# Designing a helical minibinder against a TfoX N-terminal domain protein

A phenylalanine projects from a loop of the target, a TfoX N-terminal domain-containing protein from Microbacterium. Beside it lies a nonpolar patch rich in methionine and aromatic residues, bordered by lysines and arginines. An 88-residue minibinder was varied against this site, with each candidate compared with the baseline, the best design up to that point. All structures and binding effects described here were computed, and none was measured.

Target sequence: MTAEARAVFDDIAAEYMVLPGVDIGPMFGSEGLRIRRKVFAFMGYRSGLIAKLPEERVTALERTGRAERMTMRGRAMREWVFVAPDAVELWPDVVAEAYAFVDRITPR

Starting binder: RRRRIRRFLRILRGALPLVRRLRRRGNRRRARRVLRLVRRGADGGELEGLREQLEFVDEMSEDEFGDSAIDDSILFLELAIDFLERQA

Predicted structure:
């Protein structure tokens, strides 16, 4: 699963690397997709996808039962979602939403 | 190498609760100042990702810098602490 999950992330990342301002950078022993140097999606613990979304979208995804709101030391994050590899089919759409959101909110 | 990791980990463990408290009180200016100090202490190598994600605290205008940027920084400090604890 972990190697397969990484391959899916890498395939998704390749699609974004042709877009202006998009690159990949180091993220705590892993790599993250960035738009104008602001990270919007990266792989984290449990080989899952971590992505920045509007709070209402994180809530909506959480309600499906197929994604989790990021929680660190008992504190829920408003704008960060976690999608485990067992829901890897969600990753392309989640990354697309994260790209659009972070692109929109990141000044030039 | 391990001595540098332990030192920076102590800095992060001190900075995180301070940034959280300043965020809660709405003191964006001071939270930003603490984050700048953390960024300056984040040497290259394993901490490059943290340093790069904190660069926007120097680049954003005062009008652009808000609670979302602070909350993102808090997540990155948390993740950096977890990462460094695995190294120590």
């Amino acid at each position: 699963m972990t190697a397969e999950a990484r391959a899916v992330f890498d395939d998704i990342a390749a699609e974004y690397m042709v877009l202006p301002g998009v690159d990949i950078g180091p993220m705590f022993g892993s790599e993250g997709l960035r738009i104008r140097r602001k990270v919007f999606a990266f792989m984290g613990y449990r080989s899952g996808l971590i992505a920045k979304l509007p709070e209402e979208r994180v809530t909506a995804l959480e309600r499906t039962g197929r994604a989790e709101r990021m929680t660190m030391r008992g504190r829920a994050m408003r704008e960060w979602v976690f999608v485990a590899p067992d829901a890897v089919e969600l990753w392309p759409d989640v990354v697309a939403e994260a790209y659009a959101f972070v692109d929109r909110i990141t000044p030039r | 190498r391990r001595r540098r990791i332990r030192r920076f980990l102590r800095i992060l463990r001190g900075a995180l609760p301070l940034v959280r408290r300043l965020r809660r009180r709405g003191n964006r200016r001071r939270a930003r100042r603490v984050l700048r100090l953390v960024r300056r202490g984040a040497d290259g190598g394993e901490l490059e990702g943290l340093r790069e994600q904190l660069e926007f605290v120097d680049e954003m205008s005062e009008d652009e810098f808000g609670d979302s940027a602070i909350d993102d920084s808090i997540l990155f400090l948390e993740l950096a602490i977890d990462f460094l604890e695995r190294q120590a």

In the starting model, that phenylalanine, target Phe28, met binder Leu50 on helix 3 and Phe76, Leu79, Ala80 and Phe83 on helix 4. Helix 4 covered the nonpolar patch, while acidic residues on both helices paired with its basic border.

## The methionine cluster and the flanks of the site

The first candidate carried L75F on helix 4, where the leucine lay against target Met70, Met72, Met77 and Trp80. The modelled interaction was essentially unchanged, and leucine was kept. The ring preserved those contacts and added target Phe42, suggesting room for a larger nonpolar group but little reward for it.

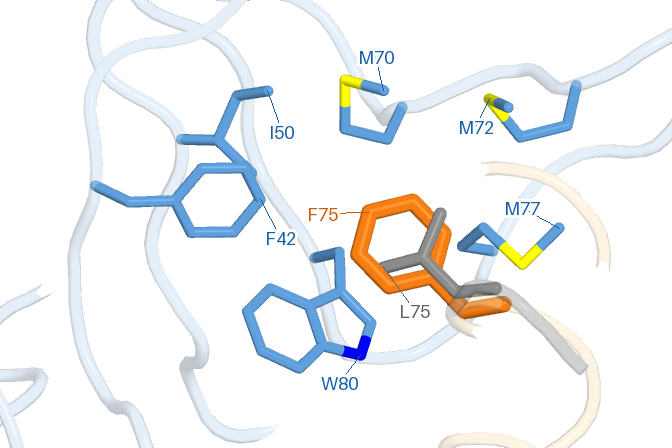
L75F, with the old side chain in gray, the new one in orange, and target residues including Phe42, Met70 and Trp80 in blue. Dashes in these pictures mark polar contacts in a single prediction; the text counts only contacts that most of the models share.

On helix 3, F56A removed a ring that only grazed target Lys38. This candidate was a better predicted binder and became the baseline. Alanine made equally little contact, but elsewhere binder Gly49 gained a backbone hydrogen bond with target Pro26, and binder Phe76 and Leu79 reached target Phe42 and Tyr45, respectively. Removing bulk may have let the helices settle more favorably, although binder Asp82 lost its salt bridge to target Arg73.

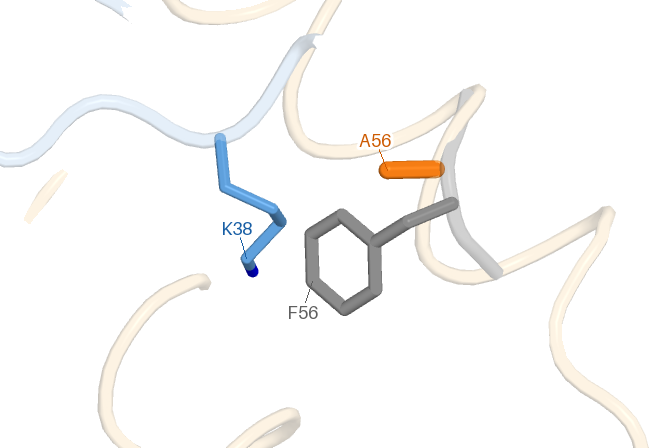
F56A beside target Lys38.

F83E placed a carboxylate where the binder's ring had rested on target Phe28 and Gly29. The mutation was expected to reduce affinity and was dropped. Glutamate kept contact only with Phe28, which binder Leu50 no longer touched. A charged, flexible chain probably covered this loop less well than a flat nonpolar ring.

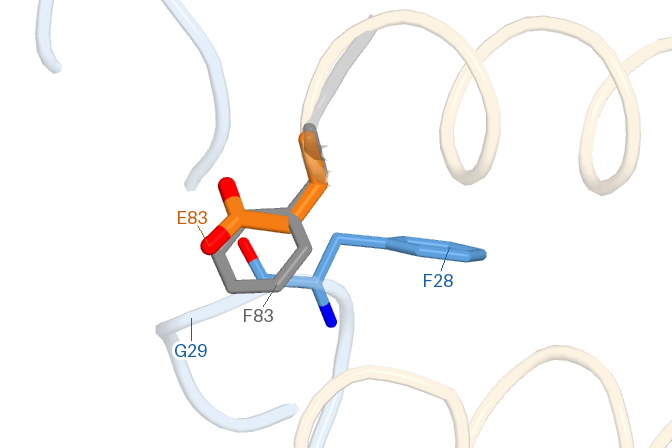
F83E beside target Phe28 and Gly29.

## Helix 4 across the nonpolar patch

L75F was tried again on the F56A baseline, where the leucine touched target Met70, Met77 and Trp80. By the score, the two designs were about level, so leucine stayed. The ring added target Phe42, Ile50 and Met72, while helix 3 exchanged bonds with target Pro26, Phe28 and Arg34 for others with Arg37 and Val39. These gains and losses may have cancelled.

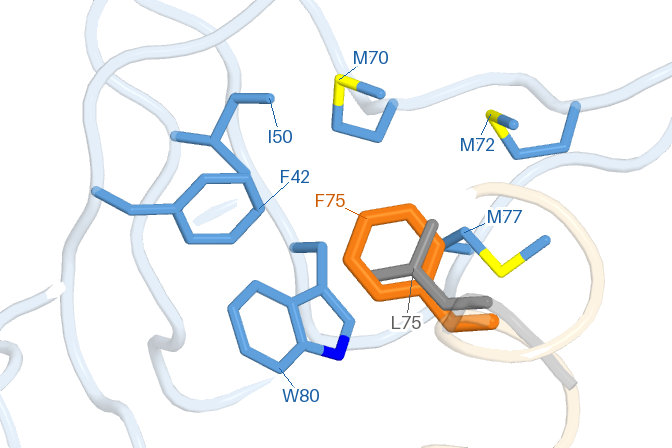
L75F among target Phe42, Ile50, Met70, Met72, Met77 and Trp80.

E78D shortened a binder side chain that leaned on target Met72 and formed a salt bridge with Arg73. Predicted affinity hardly moved, and the baseline stood. Aspartate kept both interactions and added a hydrogen bond to Arg73 involving the backbone, so either acid appeared able to reach this border.

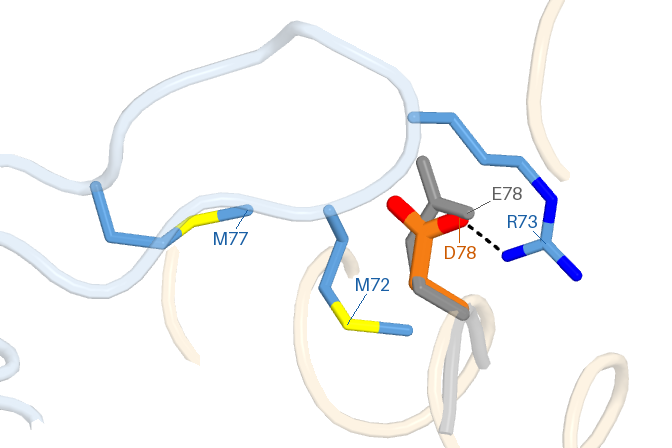
E78D near target Met72, Arg73 and Met77.

The next mutation, L79F, enlarged a residue nestled among target Phe28, Phe42, Tyr45 and Met72. By the model, this candidate was less likely to bind. The ring additionally reached target Ile50 and Met70, but binder Glu48 and Gly49 lost contacts with target Pro26. The extra bulk may have shifted the binder at the expense of helix 3.

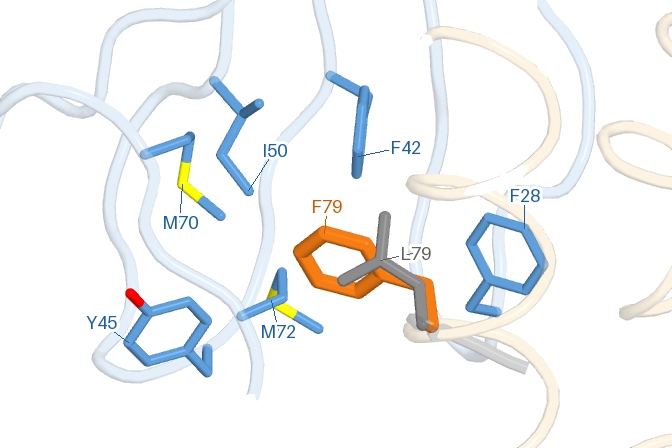
L79F among target Phe28, Phe42, Tyr45, Ile50, Met70 and Met72.

F76Q substituted an amide for the ring that contacted target Met27, Phe28, Val39, Phe42 and Trp80. The modelled interaction got weaker. Glutamine merely brushed Met27 and Phe28, presumably leaving a hydrophobic pocket poorly filled.

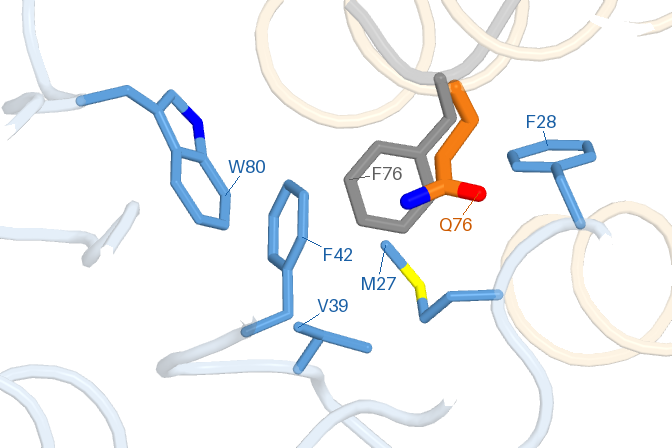
F76Q with target Met27, Phe28, Val39, Phe42 and Trp80.

## From target Pro26 to the surroundings of Trp80

Binder Glu48, which touched target Pro26 and paired with Arg34, was replaced in E48W. The candidate was about as likely to bind as the baseline, by the model, and was not adopted. Tryptophan spread over target Gly25, Pro26, Met27 and Arg34, and this packing perhaps offset the lost salt bridge.

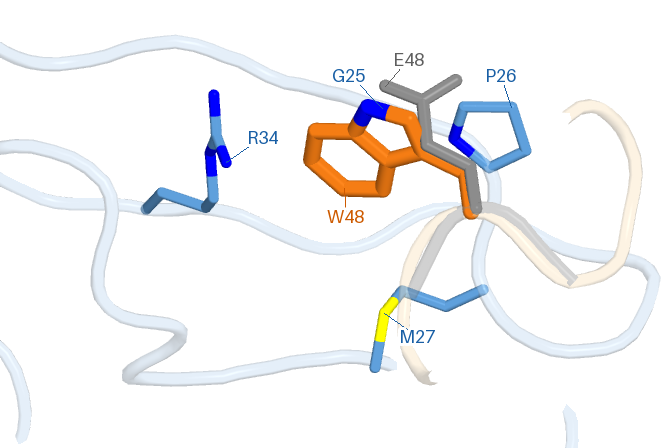
E48W beside target Gly25, Pro26, Met27 and Arg34.

L75Y returned to the leucine lying against target Met70, Met77 and Trp80. The result was a far poorer predicted binder. Tyrosine kept those neighbors and added Met72, but binder Phe76, Glu78 and Leu79 lost their respective interactions with target Phe42, Arg73 and Tyr45. Since phenylalanine had been tolerated, the likely cause was the hydroxyl, which is costly to bury without a hydrogen-bonding partner.

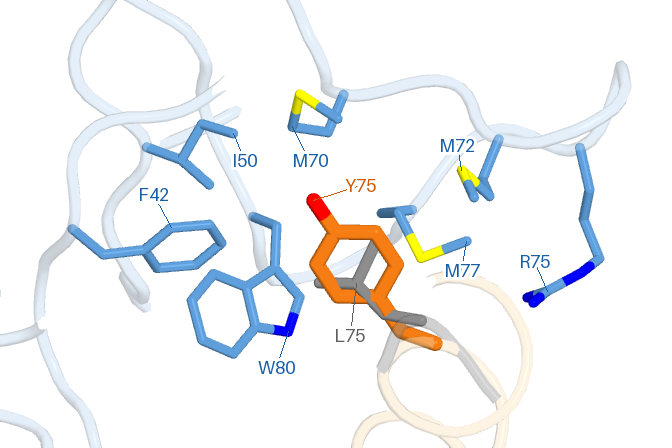
L75Y among target residues including Met70, Met72, Met77 and Trp80.

Binder Asp72 formed a salt bridge with target Lys52 and both touched and hydrogen-bonded to Trp80, while lying near the like charge of target Glu79. Its mutation, D72F, was expected to reduce affinity greatly. The binder could not be placed reliably, leaving no new contacts to interpret. A large, wholly nonpolar ring plausibly suited this polar spot badly.

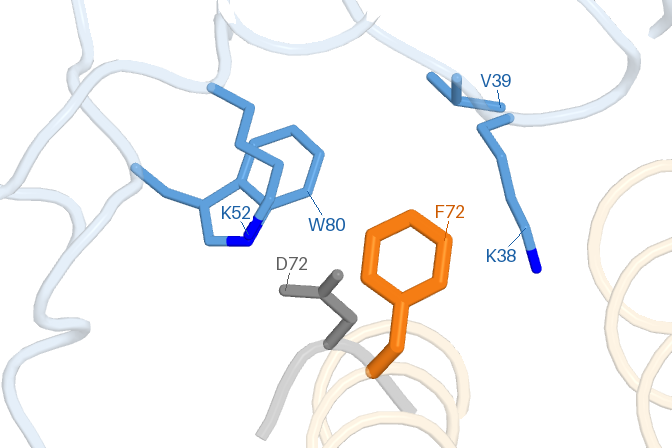
D72F with target Lys38, Val39, Lys52 and Trp80.

D72H put an imidazole in place of the same partner of target Lys52 and Trp80. This left the modelled interaction about as strong as before, and aspartate was retained. Histidine lay against target Lys38, Val39, Lys52 and Trp80, and the contacts of helix 3 rearranged. Together, the two mutations suggested that polarity or modest size mattered more here than negative charge.

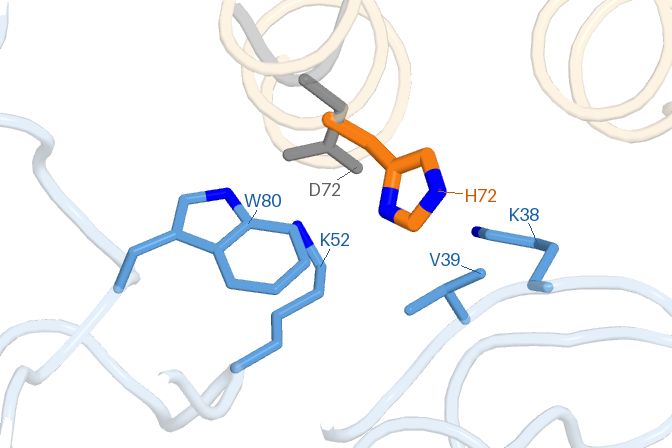
D72H with target Lys38, Val39, Lys52 and Trp80.

## The pocket between target Phe28 and Trp80

F76A cut the ring that touched target Met27, Phe28, Val39, Phe42 and Trp80 back to a methyl group. By the score, the candidate was far inferior. No dependable binding arrangement emerged, consistent with the loss of a central hydrophobic anchor.

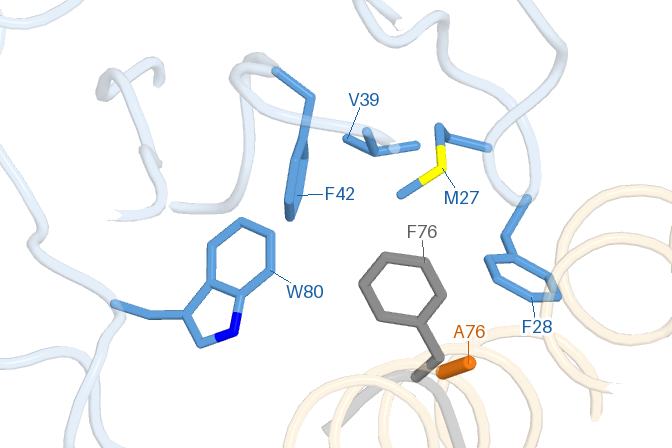
F76A with target Met27, Phe28, Val39, Phe42 and Trp80.

F76H offered the same pocket a different aromatic ring. The model made this candidate much less likely to bind. Histidine contacted only target Phe28, and binder Asp72 no longer rested against target Trp80. Taken with glutamine and alanine, this implied that the pocket needed both bulk and hydrophobicity.

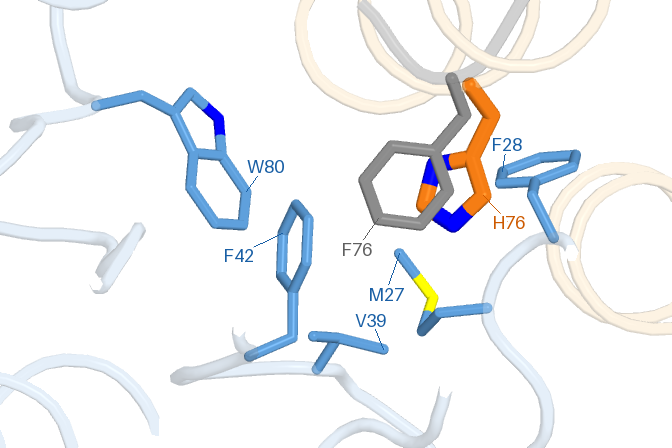
F76H with target Met27, Phe28, Val39, Phe42 and Trp80.

## The target's Lys38 edge and Phe28 loop

M60Y altered the binder loop after helix 3, where methionine made only glancing contact with target Lys38. The mutation was expected to enhance affinity, and F56A+M60Y became the baseline. Tyrosine reached target Pro107, while binder Gln53 gained hydrogen bonds to the backbone of target Arg37 and Val39. Aromatic rings pack well on proline, and these gains may have outweighed the bonds lost with target Pro26, Phe28 and Arg34.

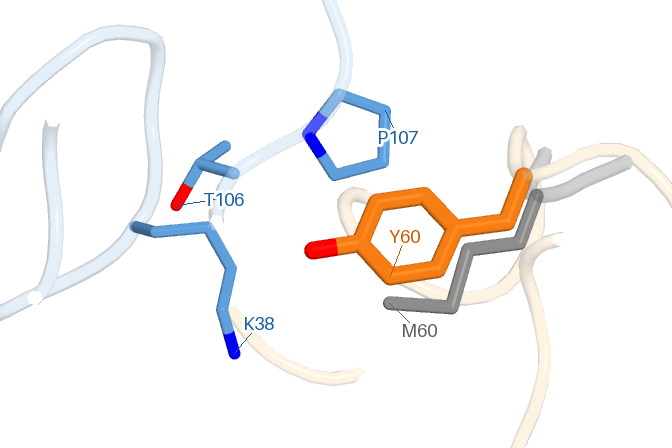
M60Y near target Lys38, Thr106 and Pro107.

Q53Y then replaced that glutamine, which also lay against target Val39. The candidate proved inferior by the score. Tyrosine touched target Lys38 but made neither backbone hydrogen bond, and helix 4 lost contacts with target Phe42, Tyr45 and Arg73. The rigid ring probably could not reproduce the amide's bonding geometry.

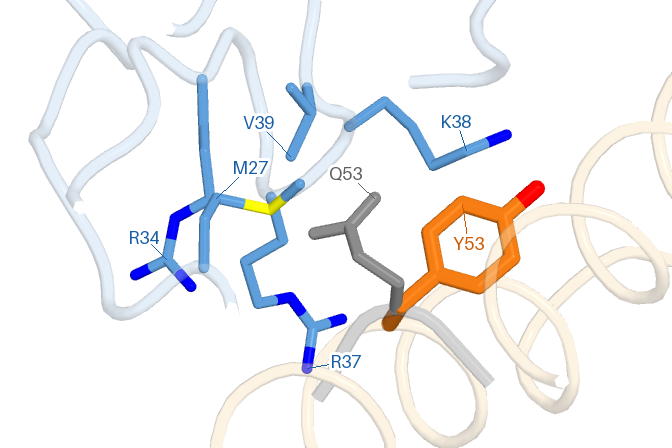
Q53Y near target Met27, Arg34, Arg37, Lys38 and Val39.

F83H exchanged the ring covering target Phe28 and Gly29 for an imidazole. The modelled interaction became much weaker. Histidine touched Phe28 and hydrogen-bonded to its backbone but lost Gly29, and binder Glu55 lost its salt bridge to target Arg37. As with glutamate, a polar group seemed a poor substitute for nonpolar coverage.

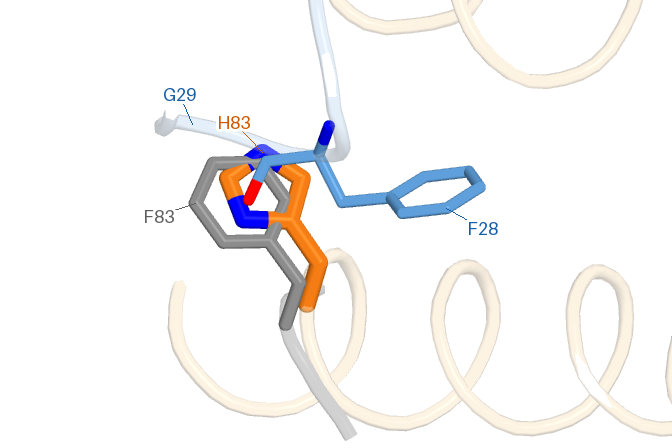
F83H beside target Phe28 and Gly29.

## The interface as a whole

The best design was F56A+M60Y, a far better predicted binder than the starting sequence, with a confidently modelled interface.

Final binder: RRRRIRRFLRILRGALPLVRRLRRRGNRRRARRVLRLVRRGADGGELEGLREQLEAVDEYSEDEFGDSAIDDSILFLELAIDFLERQA

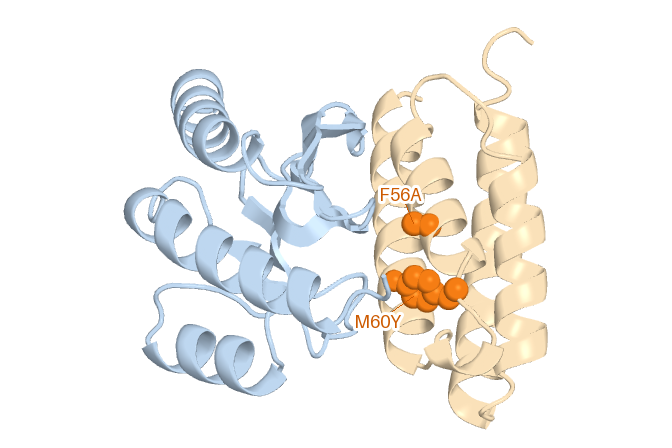
The final complex, with the target in pale blue, the binder in pale orange, and the side chains changed by F56A+M60Y as orange spheres.

The predictions favored a hydrophobic face on binder helix 4, with Phe76 filling the central pocket, Phe83 covering the target's Phe28 loop, and leucine rather than phenylalanine at position 79. Position 75 accepted leucine or phenylalanine against the target's methionines. The border was more permissive: binder position 72 took aspartate or histidine, 78 either acid, and 48 glutamate or tryptophan. Around helix 3, the preferred residues were Gln53 to bond with the target backbone, a small alanine at 56, and Tyr60 against target Pro107.

The changes to avoid, by the model, were small or polar residues at binder position 76, polar ones at 83, tyrosine at 53 or 75, and phenylalanine at 72 or 79. Extra contacts in the nonpolar core did not by themselves improve predicted binding, and both gains came from positions that had scarcely engaged the target.